# Design review: a nanobody against a Cytophagales methyltransferase

The starting design was a 118-residue nanobody (VHH), modeled against a largely loop-built site on a type 11 methyltransferase from Cytophagales.

Starting design: EVQLQASGGGLVQPGGSLRLSCAASGITFSSYFMSWYRQAPGKQREVVATINGRGTTWYQDSVEGRFTISRDMAKNTVYLQMNSLKPEDTAVYFCNAKDEDDLDLEYWGQGTQVTVSS

Target: MEISKAAELIRFNFPDEIQLWADLGCGSGTFTYALATHLSANSTIYAMDLTSNQLVDSYANVSIEFIQSDFTSGIQLLPELHGVLMANSLHFMEDKRVFLSQLKMKLTSGRRQLLLVEYDTDNGNAWVPFPVSYSSLQKLMAIVGCIKLEKIGEMPSAYQGSMYAALISF

Numbering is sequential along each chain and follows no antibody scheme. Binder residues Phe33, Tyr37, Val47, Lys98 and Leu103 surrounded target Trp127, and binder Ser35 hydrogen-bonded to it. In CDR2, Arg54 formed a salt bridge with target Asp49. CDR3 reached target Met1, Phe31, Asn88, Tyr119 and the stretch from Ser157 to Tyr159.

All structures and binding outcomes here were computed, and none was checked by experiment.

## 1. Asp99Thr

The modeled complex suggested that Asp99Thr loosened binding relative to the starting design, which remained the current lead. This CDR3 aspartate had only grazed target Met1, yet the threonine variant could not be placed reliably. So faint a contact did not explain the loss.

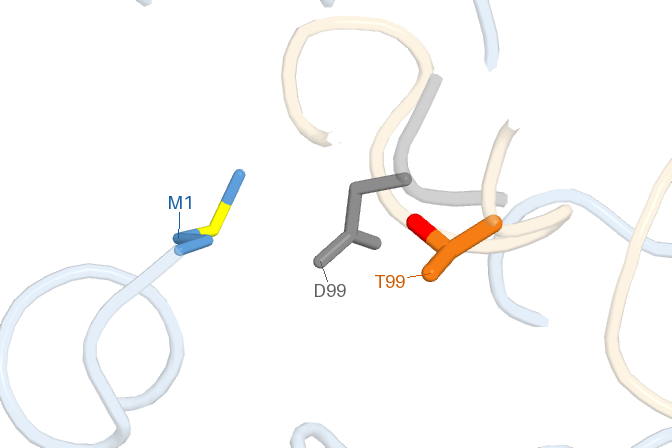
Asp99Thr beside target Met1, with the old side chain in gray, the new one in orange and the target in blue. Throughout, dashed lines are the polar contacts of just the one model drawn; the text goes by what most predictions agree on, which may be fewer bonds.

## 2. Asp104Asn

Put simply, Asp104Asn was predicted to make the binder stick less tightly. The CDR3 aspartate had hydrogen-bonded to target Ser157 and the backbone of Ala158 and Tyr159, whereas asparagine gave no dependable pose. It keeps the shape but loses the charge, which suggested that this stretch preferred a carboxylate.

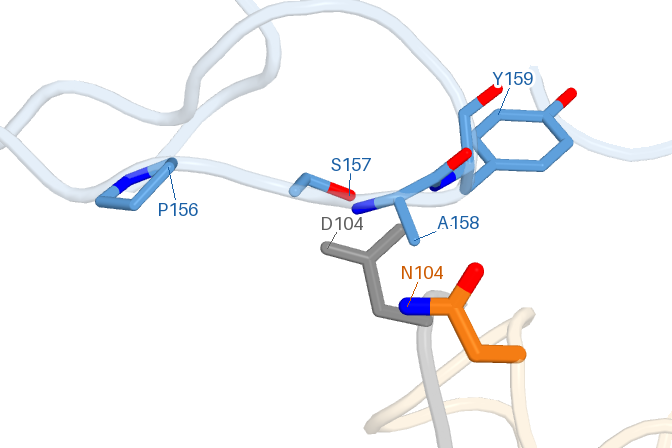
Asp104Asn with target Pro156, Ser157, Ala158 and Tyr159.

## 3. Leu103Arg

Predicted affinity after Leu103Arg stood below that of the current lead. In CDR3, the leucine had nestled against target Tyr119, Trp127 and Tyr159 while its backbone hydrogen-bonded to Tyr119. Arginine left the pose uncertain, perhaps because a long, charged side chain suited those aromatic surroundings poorly.

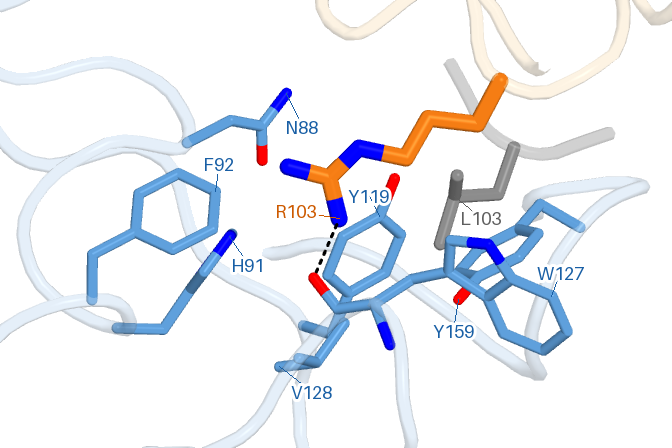
Leu103Arg among target residues including Tyr119, Trp127 and Tyr159.

## 4. Leu103Phe

The model suggested that Leu103Phe weakened binding compared with the current lead. Phenylalanine kept the position hydrophobic, but no trustworthy pose replaced leucine's fit among the target's aromatic rings. Since arginine is also larger than leucine, limited room was a plausible reason for both results.

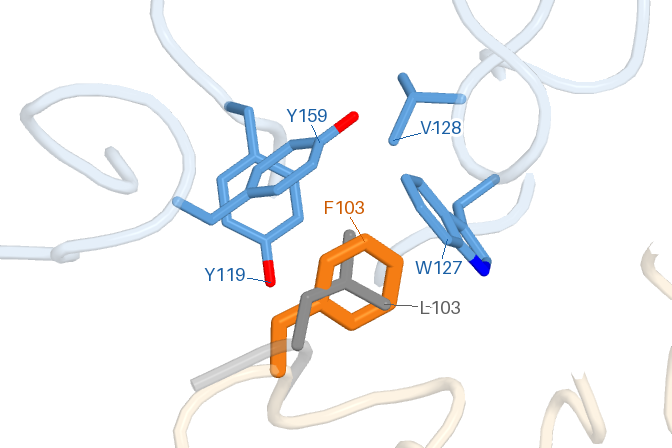
Leu103Phe laid onto the earlier design's pose, with target Tyr119, Trp127, Val128 and Tyr159.

## 5. Ser35Asp

Ser35Asp was predicted to make the binder stick far more tightly, and the variant became the current lead. The CDR1 serine had hydrogen-bonded to target Trp127; aspartate did so too and also rested against it. Its longer side chain may have filled the space better while presenting an acceptor to the indole NH.

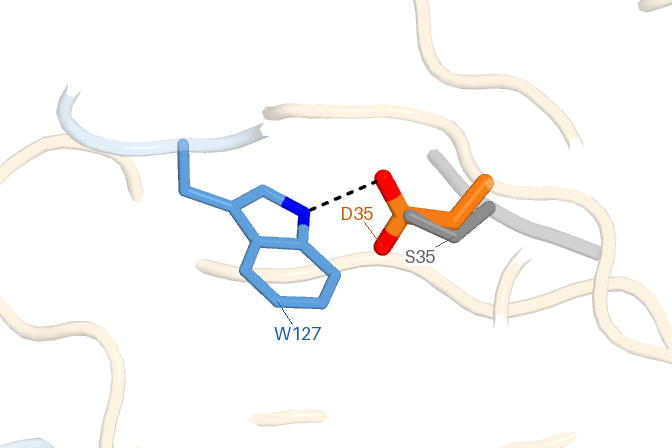
Ser35Asp beside target Trp127.

## 6. Phe33Leu

Computed affinity after Phe33Leu fell far below that of the current lead. The CDR1 phenylalanine had lain against target Phe92 and Trp127, and with leucine the complex could not be modeled with confidence. A smaller, branched side chain probably could not replace the broad face of the ring.

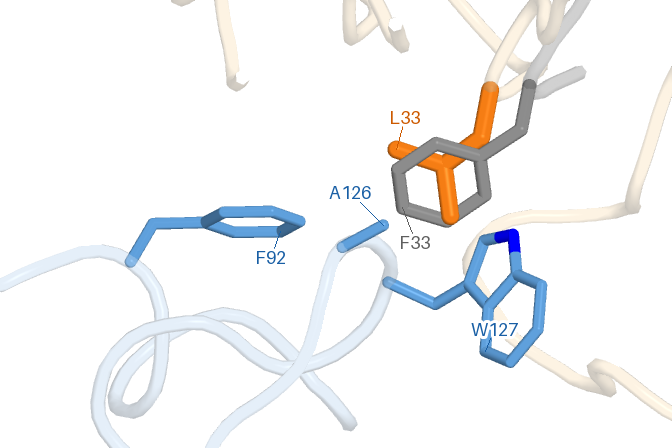
Phe33Leu with target Phe92, Ala126 and Trp127.

## 7. Leu103Phe with Asp35 in place

Modeling suggested that Leu103Phe, now made on the lead carrying Asp35, greatly loosened binding. Leucine's contacts with target Tyr119, Trp127 and Tyr159 again gave way to an uncertain pose. The change at binder position 35 had apparently done nothing to accommodate the ring.

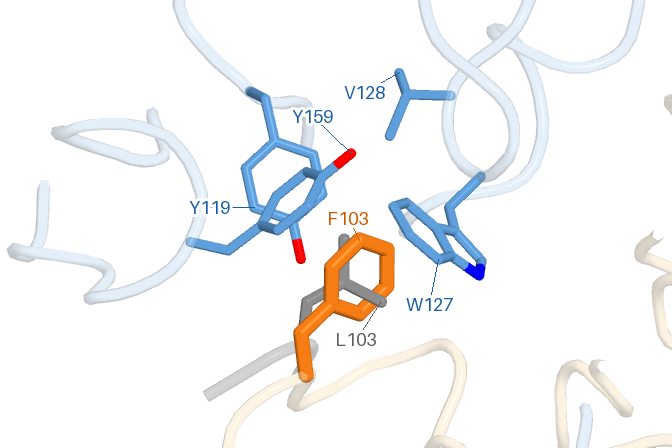
Leu103Phe with target Tyr119, Trp127, Val128 and Tyr159.

## 8. Asp35Asn

In short, Asp35Asn was expected to leave the binder sticking about as before, and Asp35 was kept. Asparagine preserved both the hydrogen bond and the packing with target Trp127. The advantage over serine therefore seemed to come from size and a well-placed acceptor, with little need for charge.

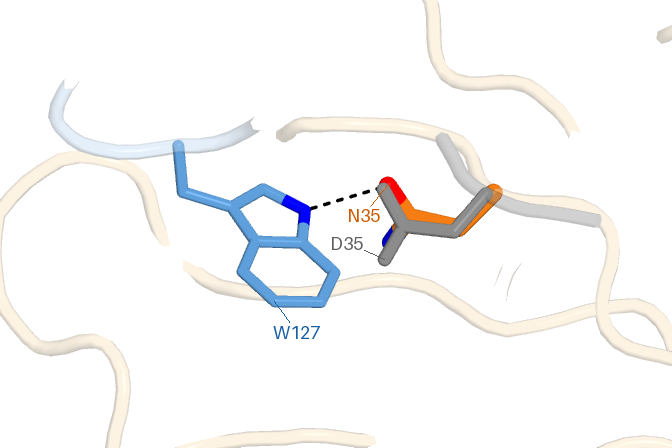
Asp35Asn beside target Trp127.

## 9. Asp101Val

Modeled affinity after Asp101Val stood below that of the current lead. Like aspartate, valine at this CDR3 position touched target Phe31 and hydrogen-bonded through its backbone to target Asn88. The unchanged contacts did not account for the decline.

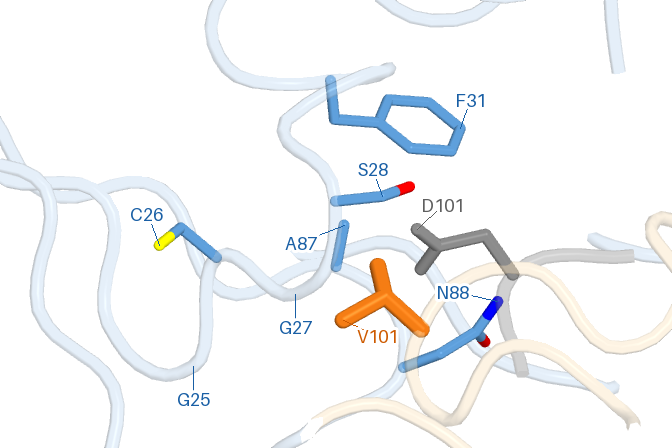
Asp101Val with target Gly25 to Ser28, Phe31, Ala87 and Asn88.

## 10. Asp104Thr

The prediction for Asp104Thr was much looser binding than in the current lead. Aspartate's hydrogen bonds to the target's Ser157 to Tyr159 stretch were replaced by no reliable arrangement. Threonine, like asparagine, is polar but neutral, which strengthened the case for a carboxylate here; its shorter reach may also have mattered.

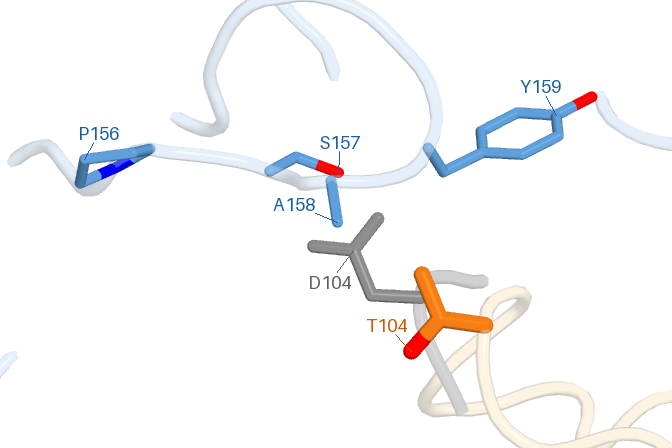
Asp104Thr with target Pro156, Ser157, Ala158 and Tyr159.

## 11. Ser30Met

With Ser30Met, the binder was predicted to hold about as tightly as before, so the lead was unchanged. The CDR1 serine had touched target Thr51 and hydrogen-bonded to Asn53. Methionine gave up that bond and lay against target Thr51 and Ser52, while binder Ser31 gained a hydrogen bond to the backbone of target Ser28. These effects may have roughly canceled.

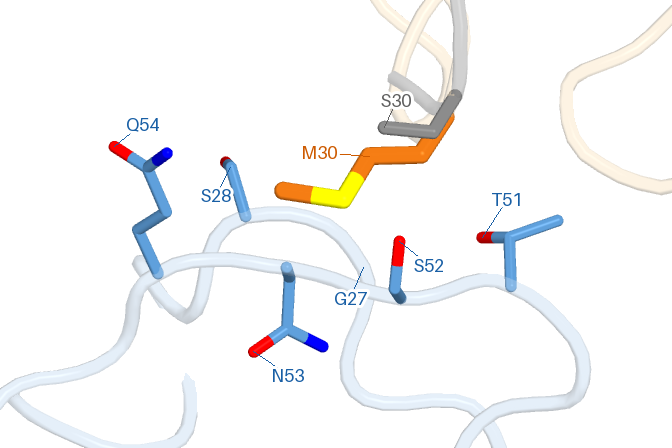
Ser30Met with target Gly27, Ser28 and Thr51 to Gln54.

## 12. Ser31Lys

Expected affinity after Ser31Lys was lower than that of the current lead. The CDR1 serine had only brushed target Ser28. Lysine reached target Gly27 and Asn53, formed a salt bridge with Asp49, and hydrogen-bonded to Thr51 and the backbone of Thr51 and Ser52. Binder Asp102 also gained a bond to the backbone of target Met1.

In exchange, binder Ser30 lost its bond to target Asn53, and binder Thr50 and Asp101 came away from target Trp127 and Phe31, respectively. Those losses, or the cost of stripping water from lysine, may have outweighed the gains.

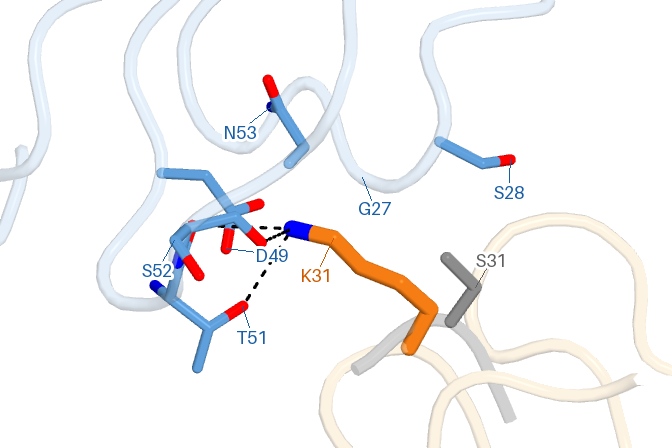
Ser31Lys with target Gly27, Ser28, Asp49 and Thr51 to Asn53.

## 13. Arg54Tyr

The modeled complex suggested that Arg54Tyr left binding essentially unchanged, and the lead retained Arg54. Tyrosine traded the salt bridge with target Asp49 for a hydrogen bond and extended the packing from target Leu50 to Asp49 and Thr51. The ring's added contact may have offset the lost charge pair.

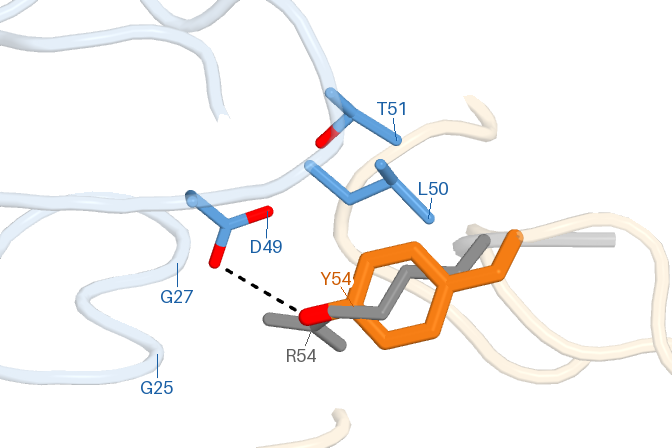
Arg54Tyr with target Gly25, Gly27, Asp49, Leu50 and Thr51.

## 14. Asp102Tyr

Put simply, Asp102Tyr was predicted to make the binder stick far less tightly. This CDR3 aspartate had rested against target Met1, and the tyrosine variant had no convincing pose. That modest contact hardly explained so large a drop, though a bulky ring might have disturbed the loop beside binder Leu103 and Asp104.

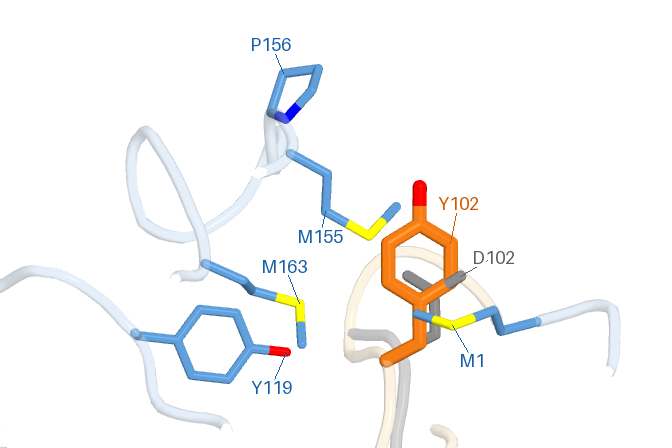
Asp102Tyr with target Met1, Tyr119, Met155, Pro156 and Met163.

## 15. Ser30Val

Predicted affinity after Ser30Val stood above that of the current lead, and Val30 was carried forward with Asp35. Serine's packing with target Thr51 and hydrogen bond to Asn53 dwindled to glancing contact, and binder Phe33 no longer met target Phe92. The contacts thus offered no explanation for the gain; an effect on the shape of CDR1 was one possibility.

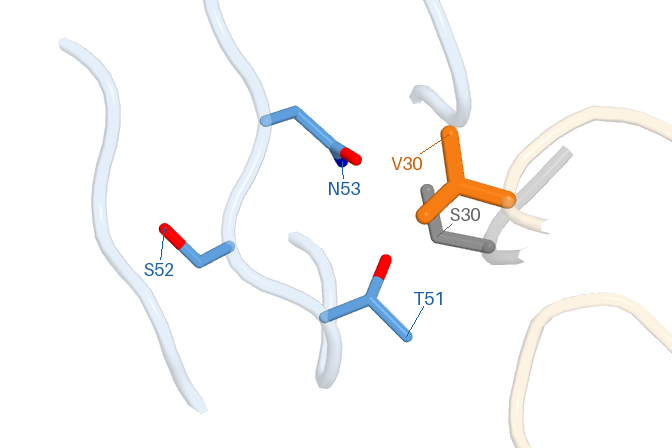
Ser30Val with target Thr51, Ser52 and Asn53.

## 16. Phe33Tyr

The model suggested that Phe33Tyr tightened binding, and the change joined Val30 and Asp35 in the current lead. Tyrosine kept a ring against target Trp127 and added a hydrogen bond to that residue's backbone. Binder Glu100 also gained hydrogen bonds to the side chain and backbone of target Ser28. Set beside the leucine result, this implied that the ring supplied the fit and the hydroxyl helped secure it.

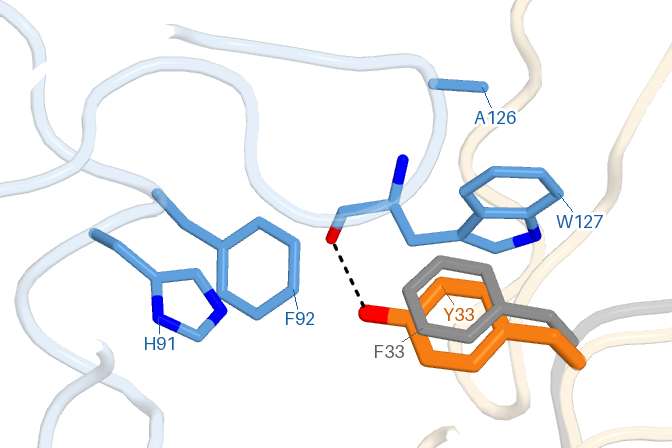
Phe33Tyr with target His91, Phe92, Ala126 and Trp127.

## 17. Asp101Tyr

Asp101Tyr was expected to make the binder hold far less tightly, and it was not kept. Tyrosine retained the backbone bond to target Asn88 but left Phe31, lying instead against target Gly25, Gly27, Asn88, Ser89 and Phe92 and hydrogen-bonding to Asp49.

The pose shifted, and binder Asp102 gained a bond to the backbone of target Met1. Binder Arg54 lost its salt bridge with target Asp49 and its contact with Thr51, while binder Lys98 left target Tyr159. Fitting the ring apparently came at the expense of the wider interface.

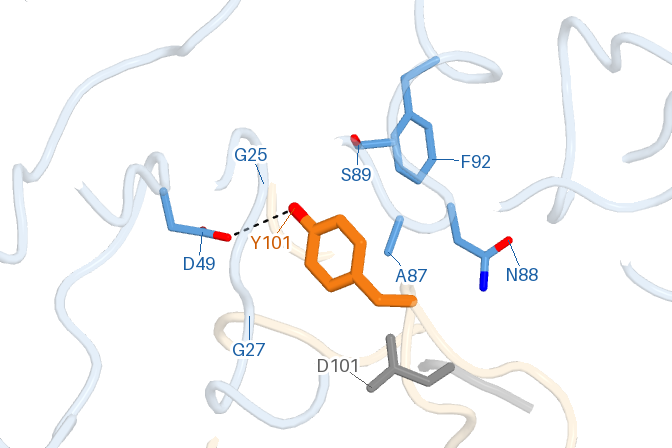
Asp101Tyr with target residues including Gly25, Gly27, Asp49, Asn88 and Phe92.

## The final design and what the target favors

The best design carried Ser30Val + Phe33Tyr + Ser35Asp and was predicted to bind far more tightly than the starting design, through a confidently modeled interface.

Final design: EVQLQASGGGLVQPGGSLRLSCAASGITFVSYYMDWYRQAPGKQREVVATINGRGTTWYQDSVEGRFTISRDMAKNTVYLQMNSLKPEDTAVYFCNAKDEDDLDLEYWGQGTQVTVSS

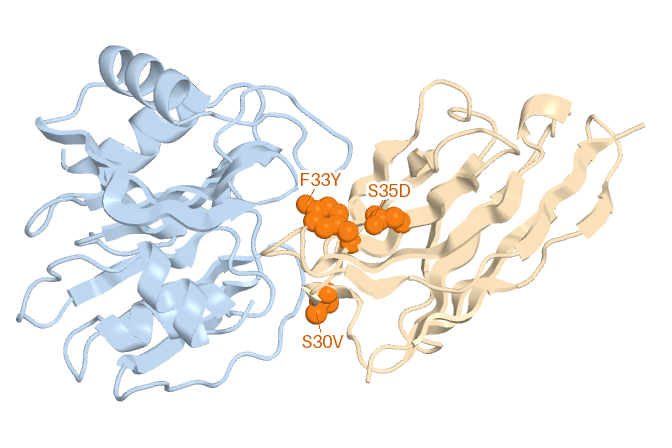
The whole final complex, with the target in pale blue, the binder in pale orange and the side chains that differ from the start as orange spheres.

The predictions favored a binder that enclosed target Trp127. Binder position 33 called for an aromatic ring, preferably tyrosine, whose hydroxyl could reach the target backbone. Position 35 gave the largest gain and suited an acceptor the size of aspartate or asparagine. Binder Tyr37, Val47, Thr50 and Lys98 completed the enclosure but were never varied.

In CDR3, the predictions favored Leu103 among the target's aromatic rings and the Asp104 carboxylate beside target Ser157 and Ala158. Aspartate also outperformed every replacement tried at binder positions 99, 101 and 102. There was more freedom near target Asp49 to Asn53, where binder position 54 accepted arginine or tyrosine and position 30 did best with valine, for reasons the contacts left open.

The changes to avoid, by these predictions, were removing the binder's ring at 33, enlarging the side chain at 103, neutralizing 104, placing tyrosine at 101 or 102, and placing lysine at 31. New contacts alone were a poor guide: Lys31 and Tyr101 each reached more of the target, but established contacts were lost and predicted binding weakened.